The target is antibiotic biosynthesis monooxygenase from a Hydrogenedentes bacterium.

Target sequence: MISVIAKIPLQEGKADEFTEAFKEVAKGVATEEGNFLYSLNFSKKEPDLAVIMERYQDKEALGVHSESDHYKAFGPRIKDLVAGPPEVVIMKEIIVA

Starting nanobody, numbered sequentially along the chain: QVQLVESGGGSVQAGGSLRLSCAASGSLSNLLTVGWFRQAPGKEREGVAALIRLLNFTYYADSVKGRFTVSLDNAKNTVYLQMNSLKPEDTALYYCAAAFLEEDSSGNAFSIDYWGQGTQVTVSA

Structure prediction before any mutation:
């Protein structure tokens, strides 16, 4: 199993617009058999930092996600909302309860 | 293991241009993100430009928009930063950093970050 954390700094006041774009890509992700988590999160302390948490069965499932039409459509919708370089970390799941 | 080597730094007068290169020791086919960062004396390191392949867009800091361009040459395994209309404020040590998708011996996928050594850019008035 693979875990992904994406941290996307947003321009002030853009969290709602980002959330609308995320809702659309999340509809497509729900059709991916190899995805087990796709959530958008904001902390109270960092209201302009979007945190996406994702889980995939394996590298093939991650590839299906990254090449999907719904994911390819996501980038262009958010490109003007970003205020800093996004950070994406891909990790092996060691233990899951 | 990927090594990143920056080159193309140097001295130039204000209004001039430079092109920085970041040569990777291997193929860019598994590249997830690549960015250029800079640090001037007495300042914190800042992200200047980044190409995020997973999100299909390029980020630029406001201070460099319209002047700097990131590009890839997959055949040469090289990332470029074209810097035009340079200002004294662009004087800094410039770093290339990239994240790659890698596999361990068991076939598990994960990302690893690599950093170059930096190349100096000096812009005189």
């Amino acid at each position: 199993m693979i875990s992904v954390i994406a941290k996307i700094p947003l321009q002030e006041g853009k969290a709602d617009e980002f959330t609308e774009a995320f809702k659309e890509v999340a509809k497509g992700v729900a059709t991916e058999e190899g995805n087990f988590l796709y959530s958008l999160n904001f902390s109270k302390k960092e209201p302009d930092l979007a945190v996406i948490m994702e889980r995939y069965q394996d590298k093939e499932a991650l590839g299906v996600h990254s090449e999907s039409d719904h994911y390819k459509a996501f980038g262009p919708r958010i490109k003007d909302l970003v205020a800093g370089p996004p950070e994406v970390v891909i990790m092996k799941e060691i233990i899951v309860a | 293991q990927v090594q990143l080597v920056e080159s193309g730094g140097g001295s130039v007068q204000a209004g001039g241009s430079l092109r920085l290169s970041c040569a990777a020791s291997g193929s860019l086919s598994n590249l997830l993100t690549v960015g250029w960062f800079r640090q001037a004396p007495g300042k914190e390191r800042e992200g200047v430009a980044a190409l995020i392949r997973l999100l299909n867009f390029t980020y630029y800091a406001d201070s460099v928009k319209g002047r700097f361009t990131v590009s890839l040459d997959n055949a040469k395994n090289t990332v470029y930063l074209q810097m035009n209309s340079l200002k004294p404020e662009d004087t800094a040590l410039y770093y290339c950093a990239a994240a790659f998708l890698e596999e361990d011996s068991s076939g598990n996928a994960f990302s690893i970050d690599y950093w170059g050594q930096g190349t100096q850019v000096t812009v005189s008035a």

Every structure and change in binding described here is predicted by computation rather than measured.

The first variant carries L55F in the binder's CDR2, where leucine rests against the target's helical Y71 and F74 and loop residue P86. Against the starting design, the L55F variant wins on predicted affinity. Phenylalanine keeps those partners and also reaches target I8 and I78, while binder F57 picks up target G75. The larger ring probably fills this hydrophobic patch more completely. This variant becomes the incumbent, the design on which further substitutions are made.

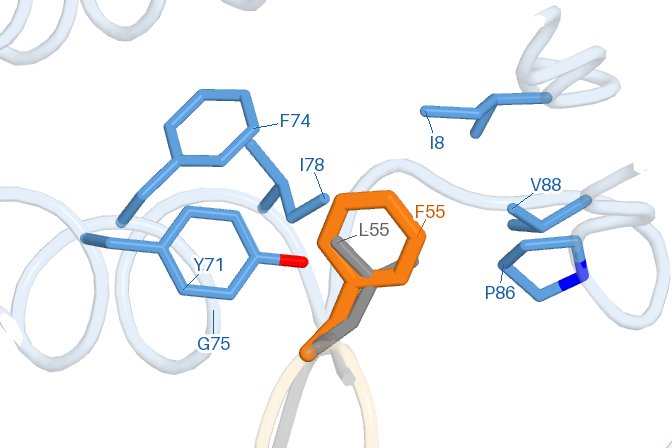
L55F beside target I8, Y71, F74, I78 and P86, with the old side chain gray, the new one orange and target residues blue. Here and below, any dashes link polar atoms that lie close in one sampled model; the description keeps to bonds found in a majority of the models.

F57N changes a CDR2 phenylalanine that lies across target G75, I78, K79, V82 and P86. Introducing it into the binder sharply lowers predicted affinity. Asparagine hydrogen-bonds to the G75 backbone and still touches K79, but gives up I78, V82 and P86. New polar contacts, including a salt bridge from binder D104 to target K92, apparently cannot replace the lost nonpolar surface. F57 stays.

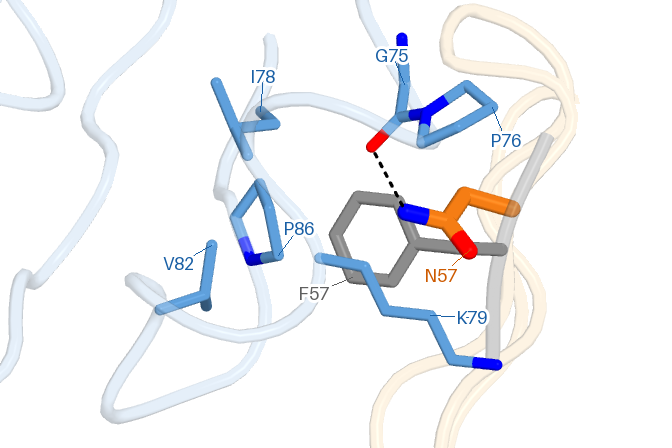
F57N with target G75, I78, K79, V82 and P86.

F55I replaces the binder's newly acquired ring, which contacts target I8, Y71, F74, I78 and P86. Against the incumbent, F55I is expected to lose heavily on binding. Isoleucine retains only Y71, less than even the original leucine reached. Because isoleucine branches close to the backbone, this suggests that shape and reach matter here as well as hydrophobicity. F55 is kept.

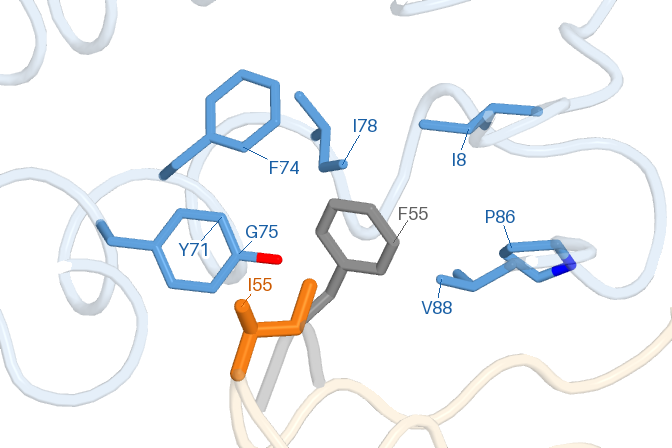
F55I with target I8, Y71, F74, I78 and P86.

The next variant combines R53K in CDR2 with A99L in CDR3. Neither original residue has a persistent contact with the target. The computed outcome is a gain in binding. Binder K53 still has no stable partner, whereas L99 now meets V88 on a target strand. Extending a nonpolar side chain to that valine is a plausible explanation, although the substitutions are not tested separately. Both join the incumbent.

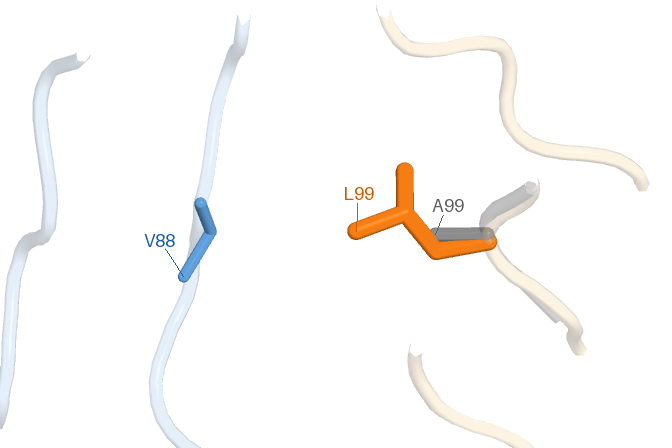
A99L with target V88.

A109M and S111V arrive together in CDR3. Binder A109 touches target K59, while S111 sits against target I90 and hydrogen-bonds to its backbone through both main chain and side chain. Against the incumbent, this variant loses by a wide margin on predicted affinity. M109 still touches K59 and V111 still touches I90, but the hydrogen bonds disappear, and binder F57 loses target P86. Disrupted pairing with the target strand may be responsible, though methionine could contribute. Neither substitution is kept.

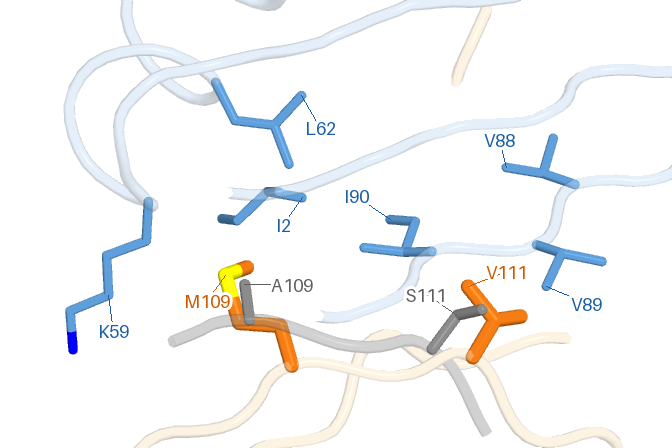
A109M and S111V with target I2, K59, V88, V89 and I90.

F57G and N108P alter the binder's CDR2 and CDR3 at once. F57 spans the target surface from G75 and I78 to V82 and P86, and N108 leans on target K92. Introducing the pair greatly lowers modelled affinity. No reliable bound arrangement emerges, so there are no new contacts to interpret. Glycine removes the ring and proline restricts the backbone, and either could do harm. The incumbent stands.

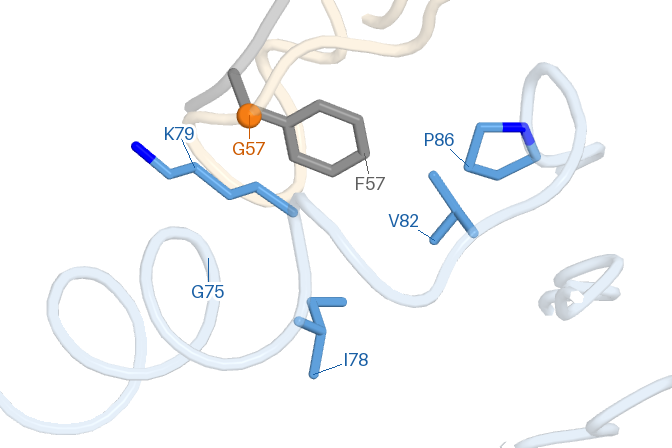
F57G with target G75, I78, K79, V82 and P86.

F57L puts an aliphatic side chain in place of the same binder ring, whose target partners are G75, I78, K79, V82 and P86. Against the incumbent, F57L is predicted to lose badly on binding. Leucine holds only I78 and K79, although binder L101 gains contact with target K59. Hydrophobic character alone seems insufficient without the ring's reach from the target helix to the adjoining loop. F57 remains.

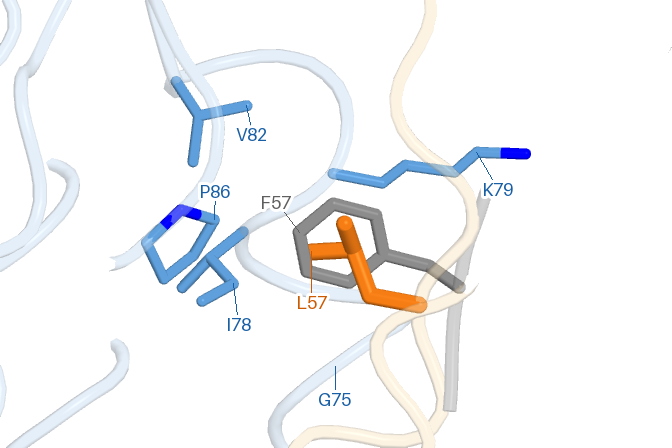
F57L with target G75, I78, K79, V82 and P86.

L54F and N56G flank binder F55 in CDR2. L54 touches target V88 and hydrogen-bonds through its backbone to target Y71, while N56 only grazes target K72. The predicted outcome is a gain in binding. F54 preserves the leucine's contacts and adds target P86, G56 has no lasting partner, and binder G107 forms a backbone hydrogen bond with target K59. The ring may cover more nonpolar surface and glycine may ease the loop's turn, but their shares cannot be separated. Both are carried forward.

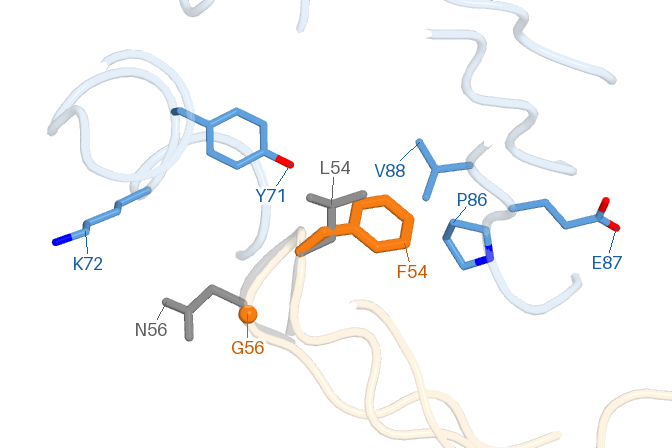
L54F and N56G with target Y71, K72, P86 and V88.

S111H replaces the CDR3 serine that hydrogen-bonds to the backbone of target I90. Against the incumbent, the S111H variant loses heavily on computed affinity. Histidine keeps the hydrogen bonding and even adds contact with target V89, so the local contacts do not explain the loss. Elsewhere, binder F54 loses target P86 and binder G107 loses its bond to target K59, hinting that the extra bulk shifts how the binder sits. Serine stays.

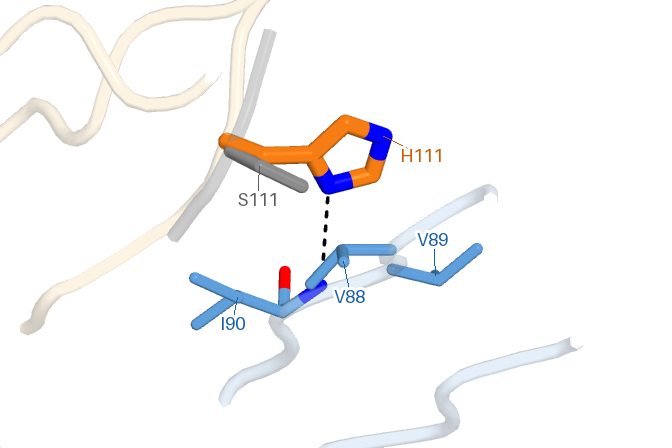
S111H with target V88, V89 and I90.

N108D places a negative charge at the CDR3 position that rests against target K92. Introducing it leaves predicted affinity about where it was. Aspartate maintains the contact and adds a salt bridge to the lysine. Such pairs often yield little because both charges already interact well with water, which may be the case here. The incumbent keeps N108.

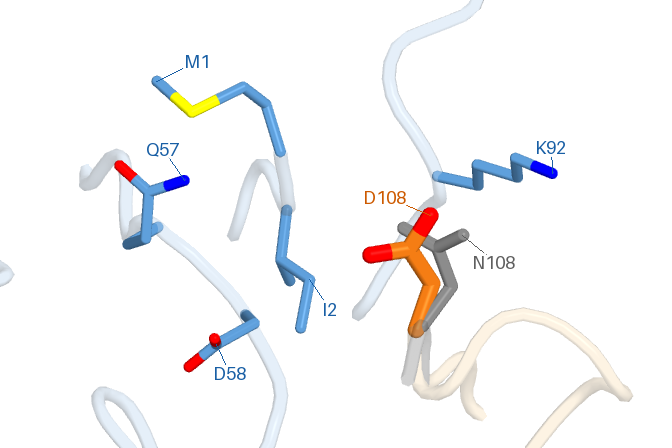
N108D with target M1, I2, Q57, D58 and K92.

F57W and Y59H exchange CDR2 aromatics for other rings. Binder F57 covers target I78, K79 and their neighbours, while binder Y59 lies along the target loop of V82, A83, G84 and P85. Against the incumbent, the pair is expected to lose by a large margin on binding. The binder cannot be placed on the target with confidence. Tryptophan may be too bulky, or histidine too small and polar, but neither can be singled out. Both are dropped.

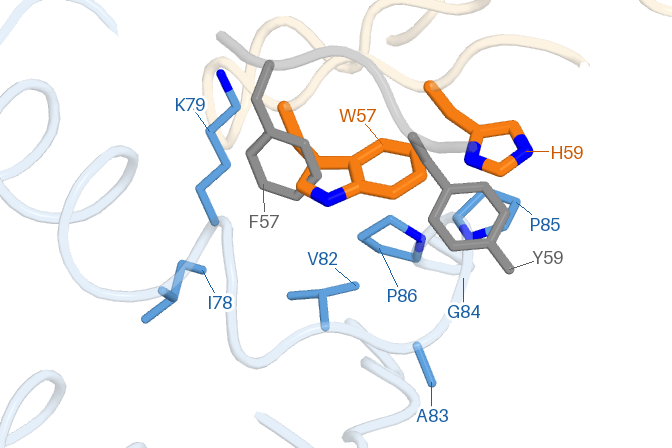
F57W and Y59H with target I78, K79 and V82 through P86.

F57Q puts a flexible amide where the binder's phenylalanine meets target G75, I78, K79, V82 and P86. The modelled outcome is a large loss of binding. Again no dependable complex is predicted, this time after a single substitution. Together with the asparagine and leucine variants, this suggests a need for a flat, nonpolar ring. The incumbent is unchanged.

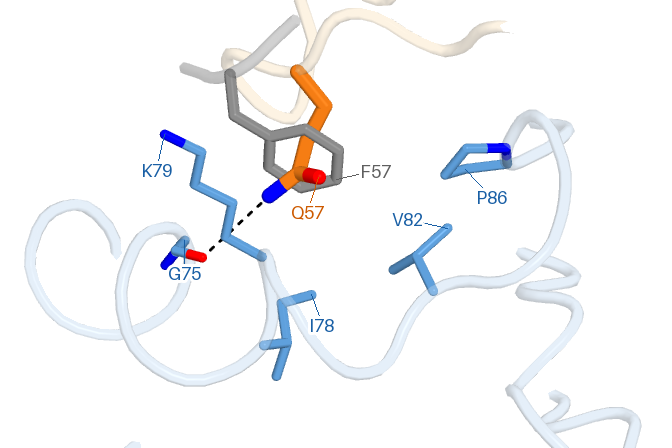
F57Q with target G75, I78, K79, V82 and P86.

T33Q changes a CDR1 threonine that makes no consistent contact with the target. Against the incumbent, the T33Q variant wins on predicted affinity. Glutamine hydrogen-bonds to the backbone of target P86, and binder A50 takes over from binder I52 against target P85. Binder F57 lets go of P86, and binder G107 loses its bond to target K59. The longer side chain probably helps by reaching a backbone group that threonine could not, outweighing those losses. Q33 enters the incumbent.

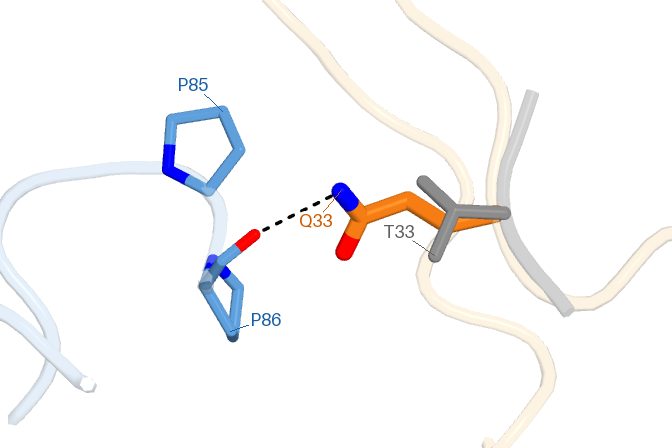
T33Q with target P85 and P86.

F55G removes the binder side chain seated among target I8, Y71, F74, I78 and P86. Introducing it lowers computed affinity. Glycine merely brushes target Y71 and G75. Its neighbours are affected too: binder F54 loses its hydrogen bond to Y71 and its contact with P86, and binder F57 loses target V82. The F55 ring therefore appears both to fill the patch and to steady the surrounding loop, and it is retained.

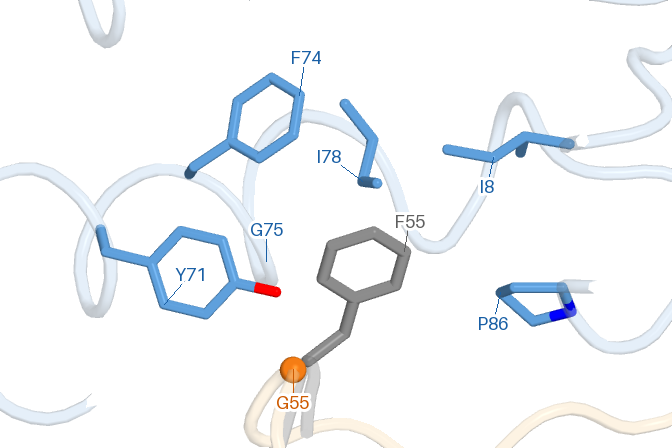
F55G with target I8, Y71, F74, G75, I78 and P86.

Y59M in CDR2 is paired with L101Q in CDR3. Binder Y59 follows the target loop from V82 to P85 and by now also hydrogen-bonds to the A83 backbone, while binder L101 only skims target K59 and I90. Against the incumbent, the pair is predicted to lose on binding. Methionine covers the same loop without the hydrogen bond, and Q101 settles against I90. Binder I52 regains target P85, but framework residue F37 loses it, and binder F57 loses target I78. The missing tyrosine hydroxyl is a plausible cause, though it is not isolated. Neither substitution is adopted.

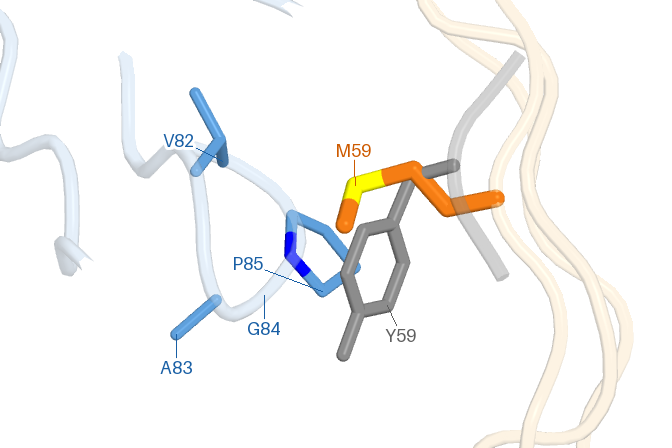
Y59M with target V82, A83, G84 and P85.

E103D shortens the acidic CDR3 side chain that forms a salt bridge with target K59. The predicted outcome is no real change in binding. Aspartate preserves the bridge and lies against the lysine, while binder A109 loses its own contact there. The flexible lysine can presumably accommodate either length of acid. E103 stays.

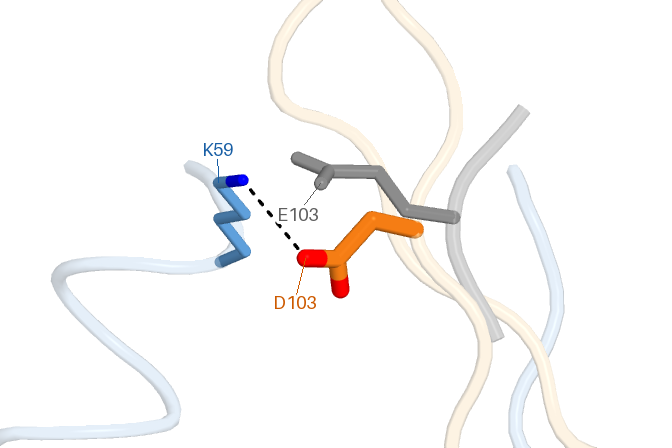
E103D with target K59.

F55I returns, now together with L101I. Binder F55 contacts target I8, Y71, F74, I78 and P86, whereas binder L101 has only glancing contact with target K59 and I90. Against the incumbent, this variant loses on modelled affinity. I55 reaches only I78, and I101 rests on I90. Losing the ring is the probable cause, since F55I was also unfavorable alone. The drop is milder this time, but the incumbent has changed too, so L101I cannot be credited. Both are discarded.

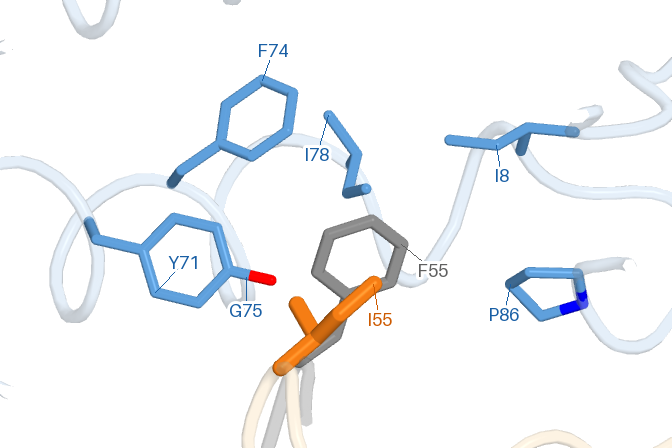
F55I with target I8, Y71, F74, I78 and P86.

E103Q and A109L change CDR3 residues that both face target K59, the glutamate through a salt bridge and the alanine through simple contact. Introducing them keeps predicted affinity about level. Q103 loses the bridge and scarcely reaches the lysine, while L109 keeps K59 and adds target I2. Either the salt bridge contributes little or the new nonpolar contact offsets its loss. The incumbent is retained.

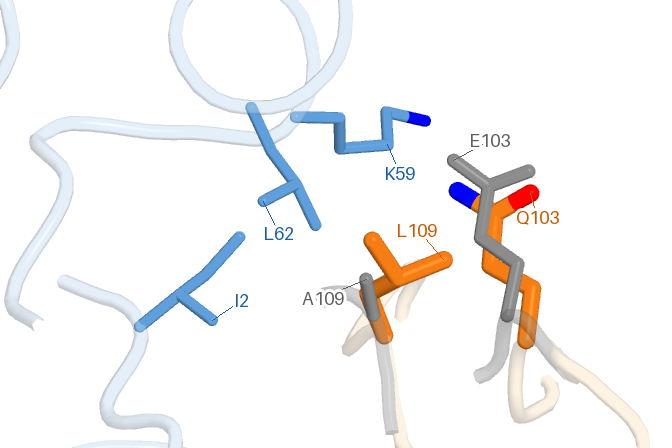
E103Q and A109L with target I2, K59 and L62.

The best design overall is the incumbent formed when T33Q was added, and it carries T33Q, R53K, L54F, L55F, N56G and A99L. It is predicted to bind far better than the starting nanobody, and its interface is modelled with confidence.

Final sequence: QVQLVESGGGSVQAGGSLRLSCAASGSLSNLLQVGWFRQAPGKEREGVAALIKFFGFTYYADSVKGRFTVSLDNAKNTVYLQMNSLKPEDTALYYCAALFLEEDSSGNAFSIDYWGQGTQVTVSA

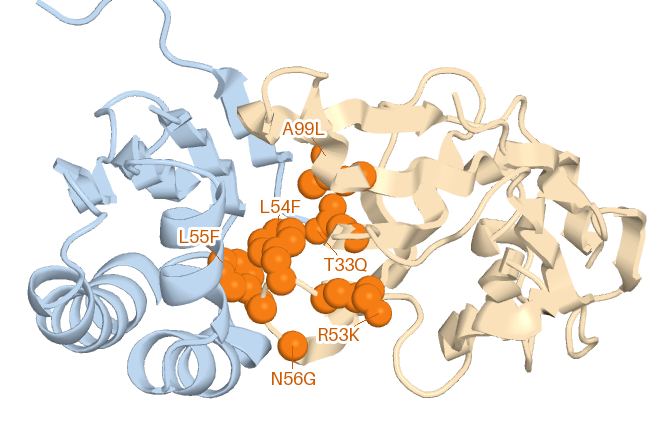
The whole final complex, with the target pale blue, the binder pale orange and the side chains that differ from the start as orange spheres.

Against this target, the predictions favor an aromatic CDR2 spread over the nonpolar surface formed by the target's Y71 to K79 helix, the V82 to P86 loop, and strand residues I8 and V88. Binder positions 55 and 57 give the clearest evidence, and both prefer phenylalanine to every alternative tried. Binder Y59 supplies a ring along the loop and a hydrogen bond to its backbone, although it was only replaced in paired substitutions. Likewise, the larger hydrophobic F54 and L99 near target V88 are favored as parts of pairs, with G56 and K53 respectively.

The favored polar contacts are those to the target's backbone: a glutamine at binder position 33 long enough to reach target P86, and a small serine at 111 pairing with target I90. Adjusting charged contacts to target K59 and K92 brings no predicted gain. The changes to avoid are smaller, aliphatic or polar replacements for the binder's F55 and F57, the combination of W57 and H59, and bulkier residues at 111, even when they appear to keep the hydrogen bonds.